The target is a DUF952 domain-containing protein from Chloroflexota: MGIILHITSQATWEAARAAGSYQADTLATEGFIHCSTPTQVIGVANGRFRGQTGLTLLCIEETRVRAAVRYEDCDETGQQFPHIYGPLNLDAVTQALPFPPQADGTFALPPLVPSQRGDEAA

The starting binder is a 126-residue nanobody: EVQLLESGGGLVQAGDSLRLSCAASGRSIRFYTMGWFRQAPGKEREFVAAITSIVGRTYYADSVKGRFTISRDNAKNTVYLQMNSLKPEDTAIYYCAALLYAESSTIPVADAYDYWGQGTQVTVSS

The site on the target has a helical stretch from Asp25 to Glu30, an aromatic patch around Phe32, and an acidic segment from Glu72 to Glu76 that includes Cys74. Target His34 and Arg48 also face the binder. The nanobody starts with CDR1 against the acidic segment and target Phe32, CDR2 on target Thr29, Glu30 and Phe32, and CDR3 reaching from target Asp25 to Arg48 and Cys74. Numbering runs sequentially along each chain, not by an antibody scheme. All structures and effects on binding here are computed estimates, not measurements.

The first variant combines Thr33Val in CDR1 with Ile107Val in CDR3, and the predicted verdict is greatly reduced binding. In the starting design, Thr33 only grazes target Glu30, while Ile107 rests on target Thr29. One mutation removes a hydroxyl and the other a methyl group, but the variant cannot be placed reliably, and either loss could be responsible. The starting design remains the reference, the best design so far, on which each new variant is built.

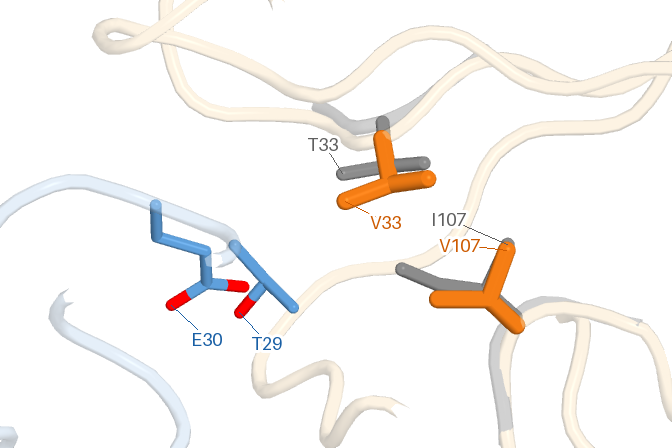
Thr33Val and Ile107Val near target Thr29 and Glu30, with old side chains gray, new ones orange and target residues blue. Each close-up shows one of several predicted models, with close polar atoms joined by dashes; the discussion ignores those that don't recur across predictions.

With Phe31Leu alone, the nanobody is predicted to bind far more weakly than the reference. Its Phe31, in CDR1, lies against target Phe32, Glu72 and Cys74. Leucine is still hydrophobic but lacks the broad aromatic face, which may matter in the loop as it stands. No dependable pose emerges to check this, and the mutation is dropped.

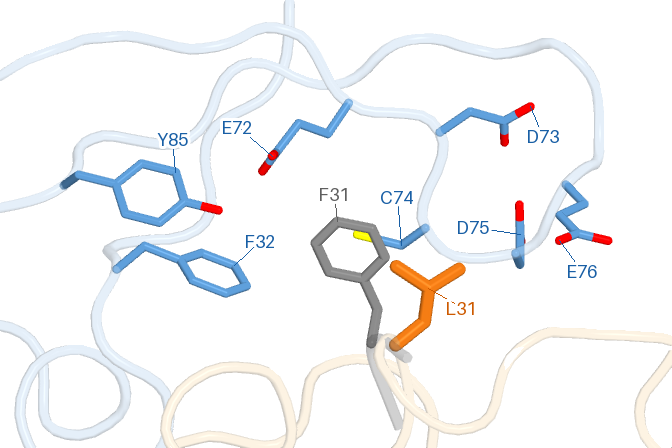
Phe31Leu laid onto the earlier pose, beside target Phe32, Glu72 and Cys74.

The variant carrying Ser28Thr, Arg57Ile and Leu100Ile seems, in the prediction, to bind less strongly than the reference. Binder Ser28 hydrogen-bonds through its backbone to target Glu76, Arg57 brushes target Ala28 and Thr29, and Leu100 sits on target Cys74. All three replacements branch at the beta carbon and could constrain their loops, but the new pose is uncertain and their effects cannot be separated. None is kept.

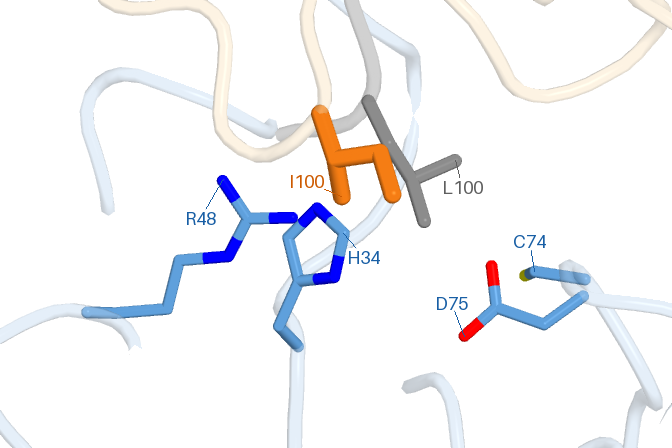
Leu100Ile among target His34, Arg48, Cys74 and Asp75.

Arg27Asn, in CDR1, registers as a large predicted regression. The arginine lies along target Asp75 and hydrogen-bonds to its backbone. Asparagine is shorter and neutral, so it plausibly gives up both reach and a favorable charge beside the acidic segment, though its own contacts cannot be assigned. Arg27 stays.

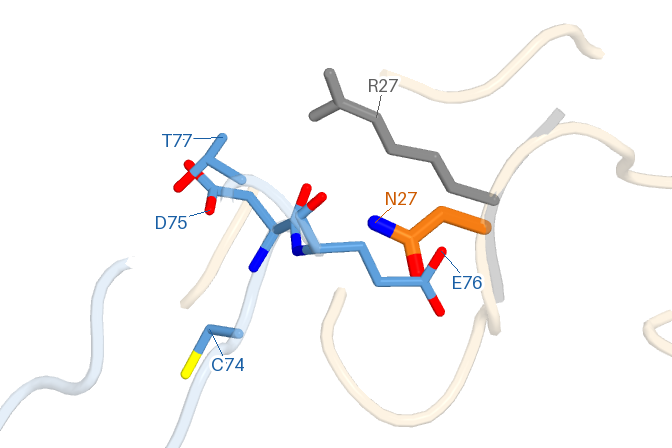
Arg27Asn laid onto the earlier pose, near target Cys74, Asp75 and Glu76.

Owing to Leu100Gln, in CDR3, the modelled complex strengthens. Where leucine simply leans on target Cys74, glutamine hydrogen-bonds to that residue's backbone and to target Arg48. An amide can both donate and accept hydrogen bonds, which probably suits this polar spot better than a hydrocarbon does. This variant becomes the reference.

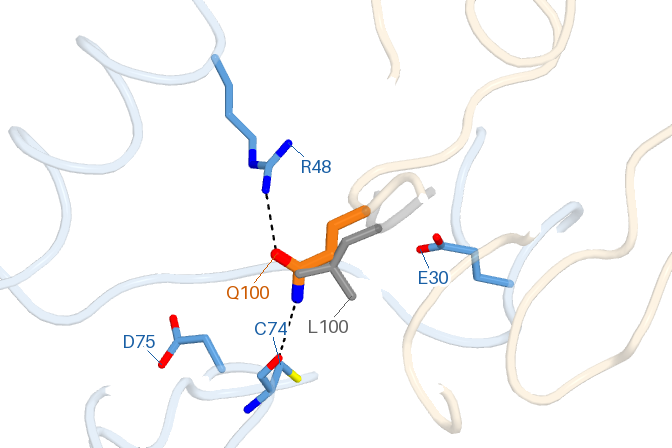
Leu100Gln with target Glu30, Arg48, Cys74 and Asp75.

Benchmarked against the new reference, Phe31Leu ranks far lower for predicted binding. The binder's ring here touches target His83 as well as Phe32, Glu72 and Cys74, whereas the leucine variant finds no convincing placement. Gln100 evidently does not make this swap tolerable, and the reference is unchanged.

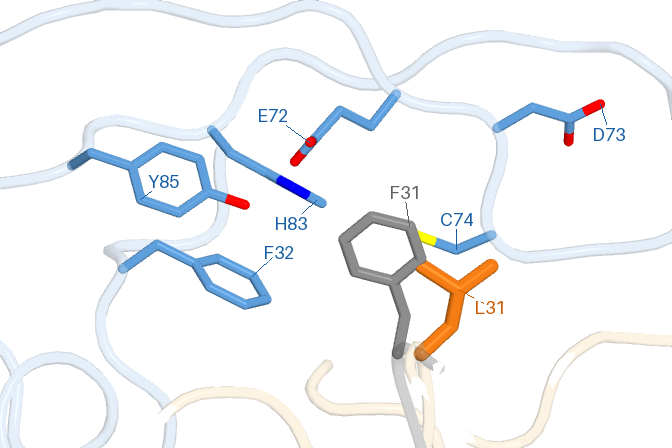
Phe31Leu superposed on the earlier pose, with target Phe32, Glu72, Cys74 and His83.

For Arg27Thr, Arg57Lys and Glu103Ser together, the computed verdict is much weaker binding. In the reference, Arg27 lies against target Asp75 and Glu76, Arg57 skims target Ala28 and Thr29, and Glu103 rests on target Asp25. Losing Arg27 is a reasonable suspect, given the asparagine result, but three mutations and an unreliable pose leave that open. All are discarded.

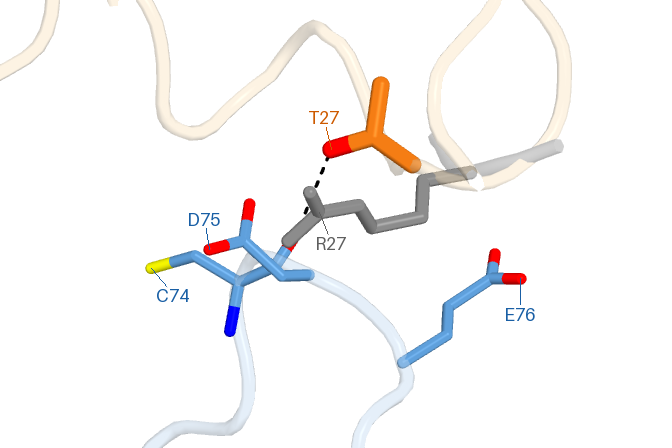
Arg27Thr beside target Cys74, Asp75 and Glu76.

Pairing Phe31Leu with Tyr32Asp gives a nanobody predicted to bind more strongly than the reference. Leu31 keeps the contacts with target Phe32, Glu72 and Cys74, though not His83. Binder Tyr32 has only a glancing contact with target Cys74 and Asp75, and the aspartate replacing it has no persistent partner. The gains appear elsewhere: binder Arg30 forms a salt bridge with target Glu72, Ile54 makes a backbone-to-backbone hydrogen bond with target Glu30, and Val55 settles against target Thr29.

Since Phe31Leu alone fares badly on the same reference, Tyr32Asp makes the difference in this pairing, perhaps by letting the loops seat differently. Whether it would help without Leu31 is untested. Both mutations are carried forward.

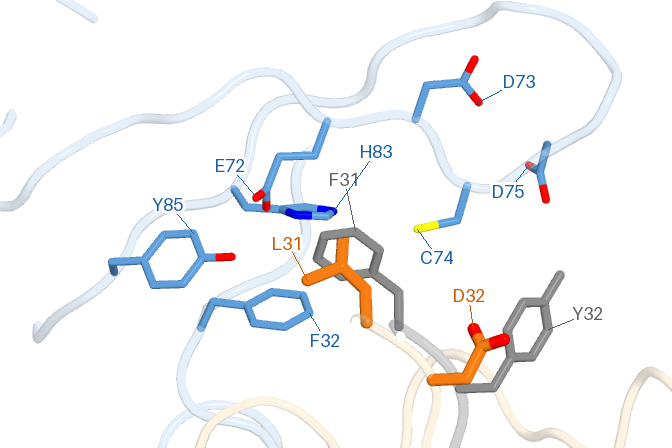
Phe31Leu and Tyr32Asp with target Phe32, Glu72, Cys74, Asp75 and His83.

The Ala112Trp variant appears in the model to bind much less strongly than this reference. Ala112, in CDR3, has no lasting contact with the target, and the tryptophan variant has no trustworthy pose, so the contacts do not explain the drop. The variant is set aside.

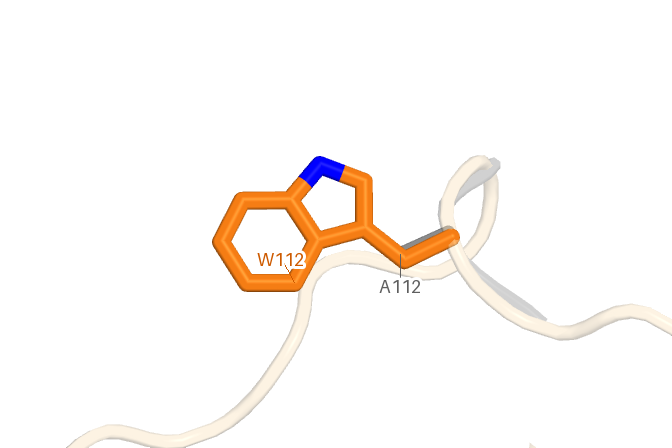
Ala112Trp laid onto the earlier pose, with no target residue close enough to be drawn.

Glu103Pro together with Ala112Trp is a steep predicted step down from the reference. Glu103 normally leans on target Asp25, while Ala112 has no regular partner. Proline removes a charge and restricts the backbone, but that does not rescue the tryptophan here. The complex is poorly defined, and the reference stands.

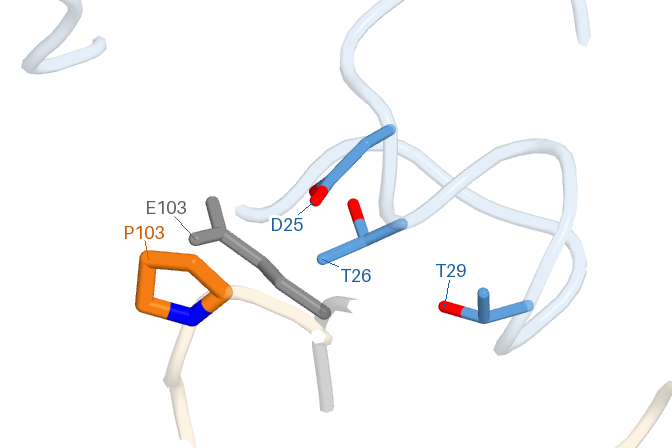
Glu103Pro near target Asp25, Thr26 and Thr29.

With Arg57Gln and Tyr101His, the predicted complex weakens. Binder Tyr101 lies against target His34, Val44 and Arg48, and its backbone hydrogen-bonds to target Glu30. The smaller histidine retains only the His34 and Arg48 contacts. Position 57 stays marginal, grazing target Thr29 but no longer Ala28, and binder Arg27 exchanges a salt bridge with target Asp75 for packing on Glu76. Poorer filling at position 101 is a likely cause, although it is not isolated. Neither mutation is retained.

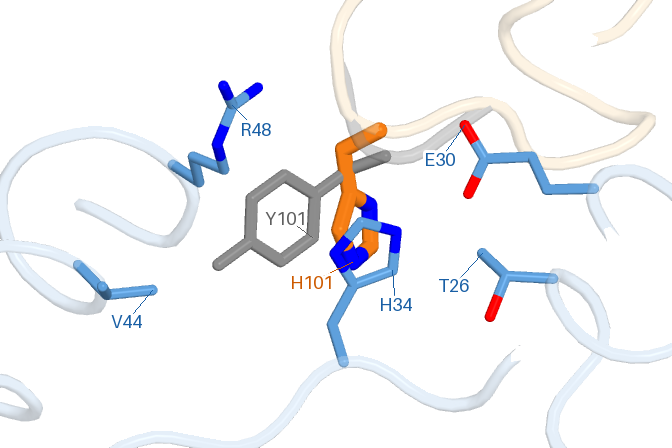
Tyr101His among target Glu30, His34, Val44 and Arg48.

Set against the reference, Thr33Arg ranks far lower in computed binding. Thr33 only just reaches target Glu30, and although arginine could in principle pair with that carboxylate, no credible pose results. Taken with the earlier valine variant, this suggests that a small polar residue suits the position, perhaps by supporting the neighboring loops. Threonine stays.

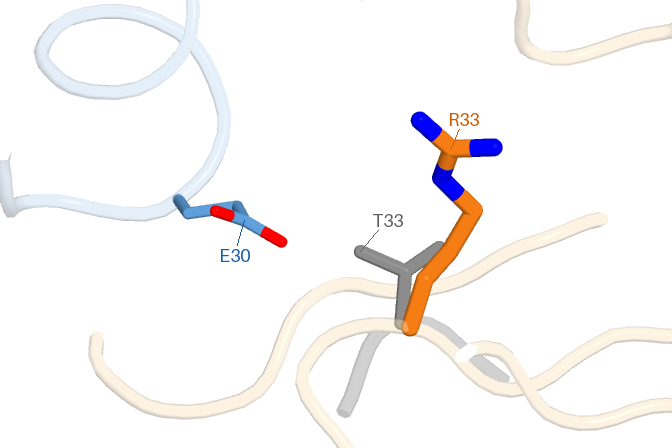
Thr33Arg laid onto the earlier pose, next to target Glu30.

The verdict on Ser28Leu with Asp114Thr is a large loss of predicted binding. Binder Ser28 by now only brushes target Cys74, but Asp114, in CDR3, forms a salt bridge with target Arg48. Threonine cannot supply that charge, which offers a plausible explanation, though without a reliable pose the bulkier leucine cannot be excluded. Both are dropped.

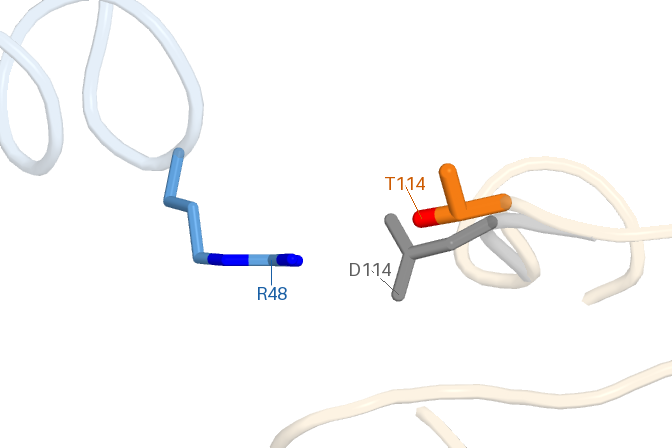
Asp114Thr superposed on the earlier pose, beside target Arg48.

Carrying Leu31Phe, Ile54Gln and Ser104Arg, the nanobody is expected to bind far more weakly than the reference. Leu31 contacts target Phe32, Glu72 and Cys74, and Ile54 covers target Phe32 and Tyr85. The backbones of Ile54 and Ser104 hydrogen-bond to target Glu30 and Asp25, respectively. A polar amide on the aromatic patch or a long arginine in place of serine could disturb this arrangement, but the variant's placement is unresolved and no single mutation can be blamed. The reference holds.

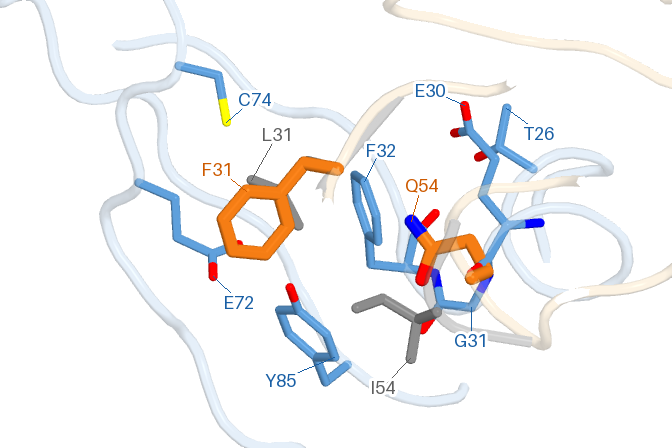
Leu31Phe and Ile54Gln laid onto the earlier pose, with target Glu30, Phe32, Glu72, Cys74 and Tyr85.

The combination of Leu31Tyr, Tyr59Met and Glu103Arg seems, as modelled, to bind much less strongly than the reference. It alters the Leu31 packing around target Phe32, a faint contact of Tyr59 with target Thr29, and the contact of Glu103 with target Asp25. Arginine near an aspartate looks attractive, but any benefit is not enough, and there is no firm pose to show why. None of these is adopted.

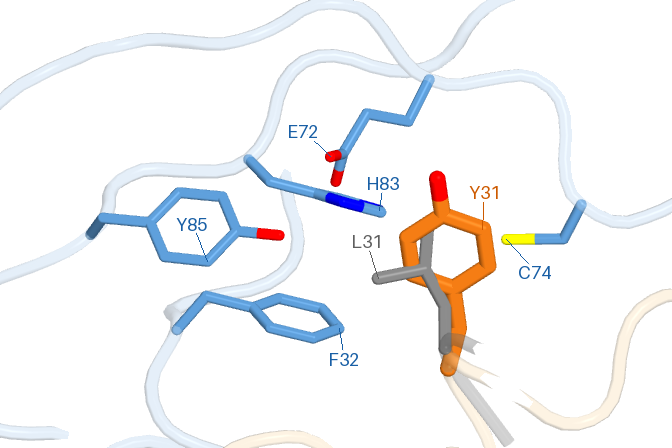
Leu31Tyr among target Phe32, Glu72, Cys74, His83 and Tyr85.

Glu103Pro, Pro108Arg and Ala112Trp, all in CDR3, register as a predicted improvement on the reference. Pro103 keeps the contact with target Asp25, without glutamate's like charge, and adds target Thr26. Trp112 lies against target Arg48, where alanine offers nothing, and an indole is a natural partner for arginine. Binder Tyr101 also gains target Thr26, although its backbone bond to Glu30 goes. So do the Arg27 salt bridge to target Asp75 and the Leu31 contact with target Phe32.

Position 108 makes no sustained target contact as either residue, yet Pro108Arg is all that separates this variant from the unsuccessful Glu103Pro and Ala112Trp pair. Presumably it acts indirectly, perhaps by freeing CDR3 to accommodate the other two. All three are kept.

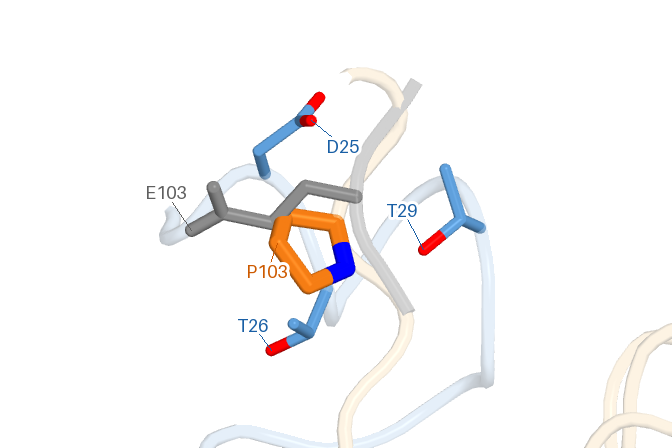
Glu103Pro beside target Asp25, Thr26 and Thr29.

That variant is the best design overall: EVQLLESGGGLVQAGDSLRLSCAASGRSIRLDTMGWFRQAPGKEREFVAAITSIVGRTYYADSVKGRFTISRDNAKNTVYLQMNSLKPEDTAIYYCAALQYAPSSTIRVADWYDYWGQGTQVTVSS

It carries Phe31Leu, Tyr32Asp, Leu100Gln, Glu103Pro, Pro108Arg and Ala112Trp. Its predicted binding is far better than that of the start, with moderate confidence in the modelled interface.

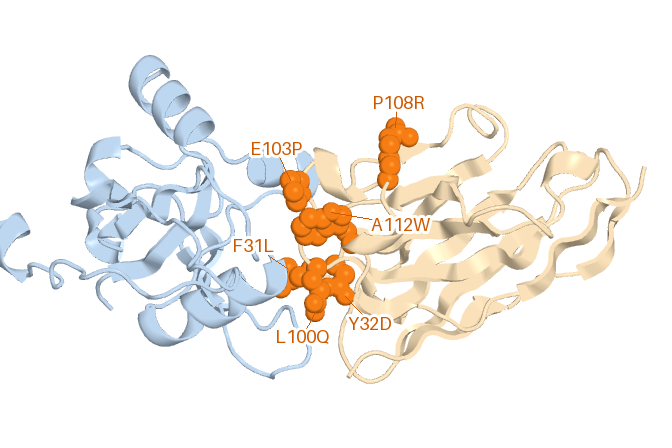
The whole final complex, with the target pale blue, the binder pale orange and side chains that differ from the start as orange spheres.

For this target, the predictions favor a binder that holds the helical stretch largely through backbone hydrogen bonds, with binder Thr52, Ile54, Val55 and Ala102 on target Thr29 and Glu30, and Ser104 on target Asp25. They favor hydrophobic side chains at binder positions 31 and 54, against target Cys74 and the aromatic patch, respectively. Around target Arg48, they prefer an amide at binder position 100 and large aromatics at 101 and, given a suitable loop, 112. Along the acidic segment, binder Arg30 pairs with target Glu72 and Tyr115 hydrogen-bonds to target Glu76.

They argue against shortening binder Arg27 or putting arginine at position 33 and, less directly, against shrinking Tyr101, making Ile54 polar or neutralizing Asp114. Above all, they favor certain mutations only in company: Leu31 succeeds with Asp32, and Pro103 and Trp112 with Arg108, although neither enabling residue holds the target itself.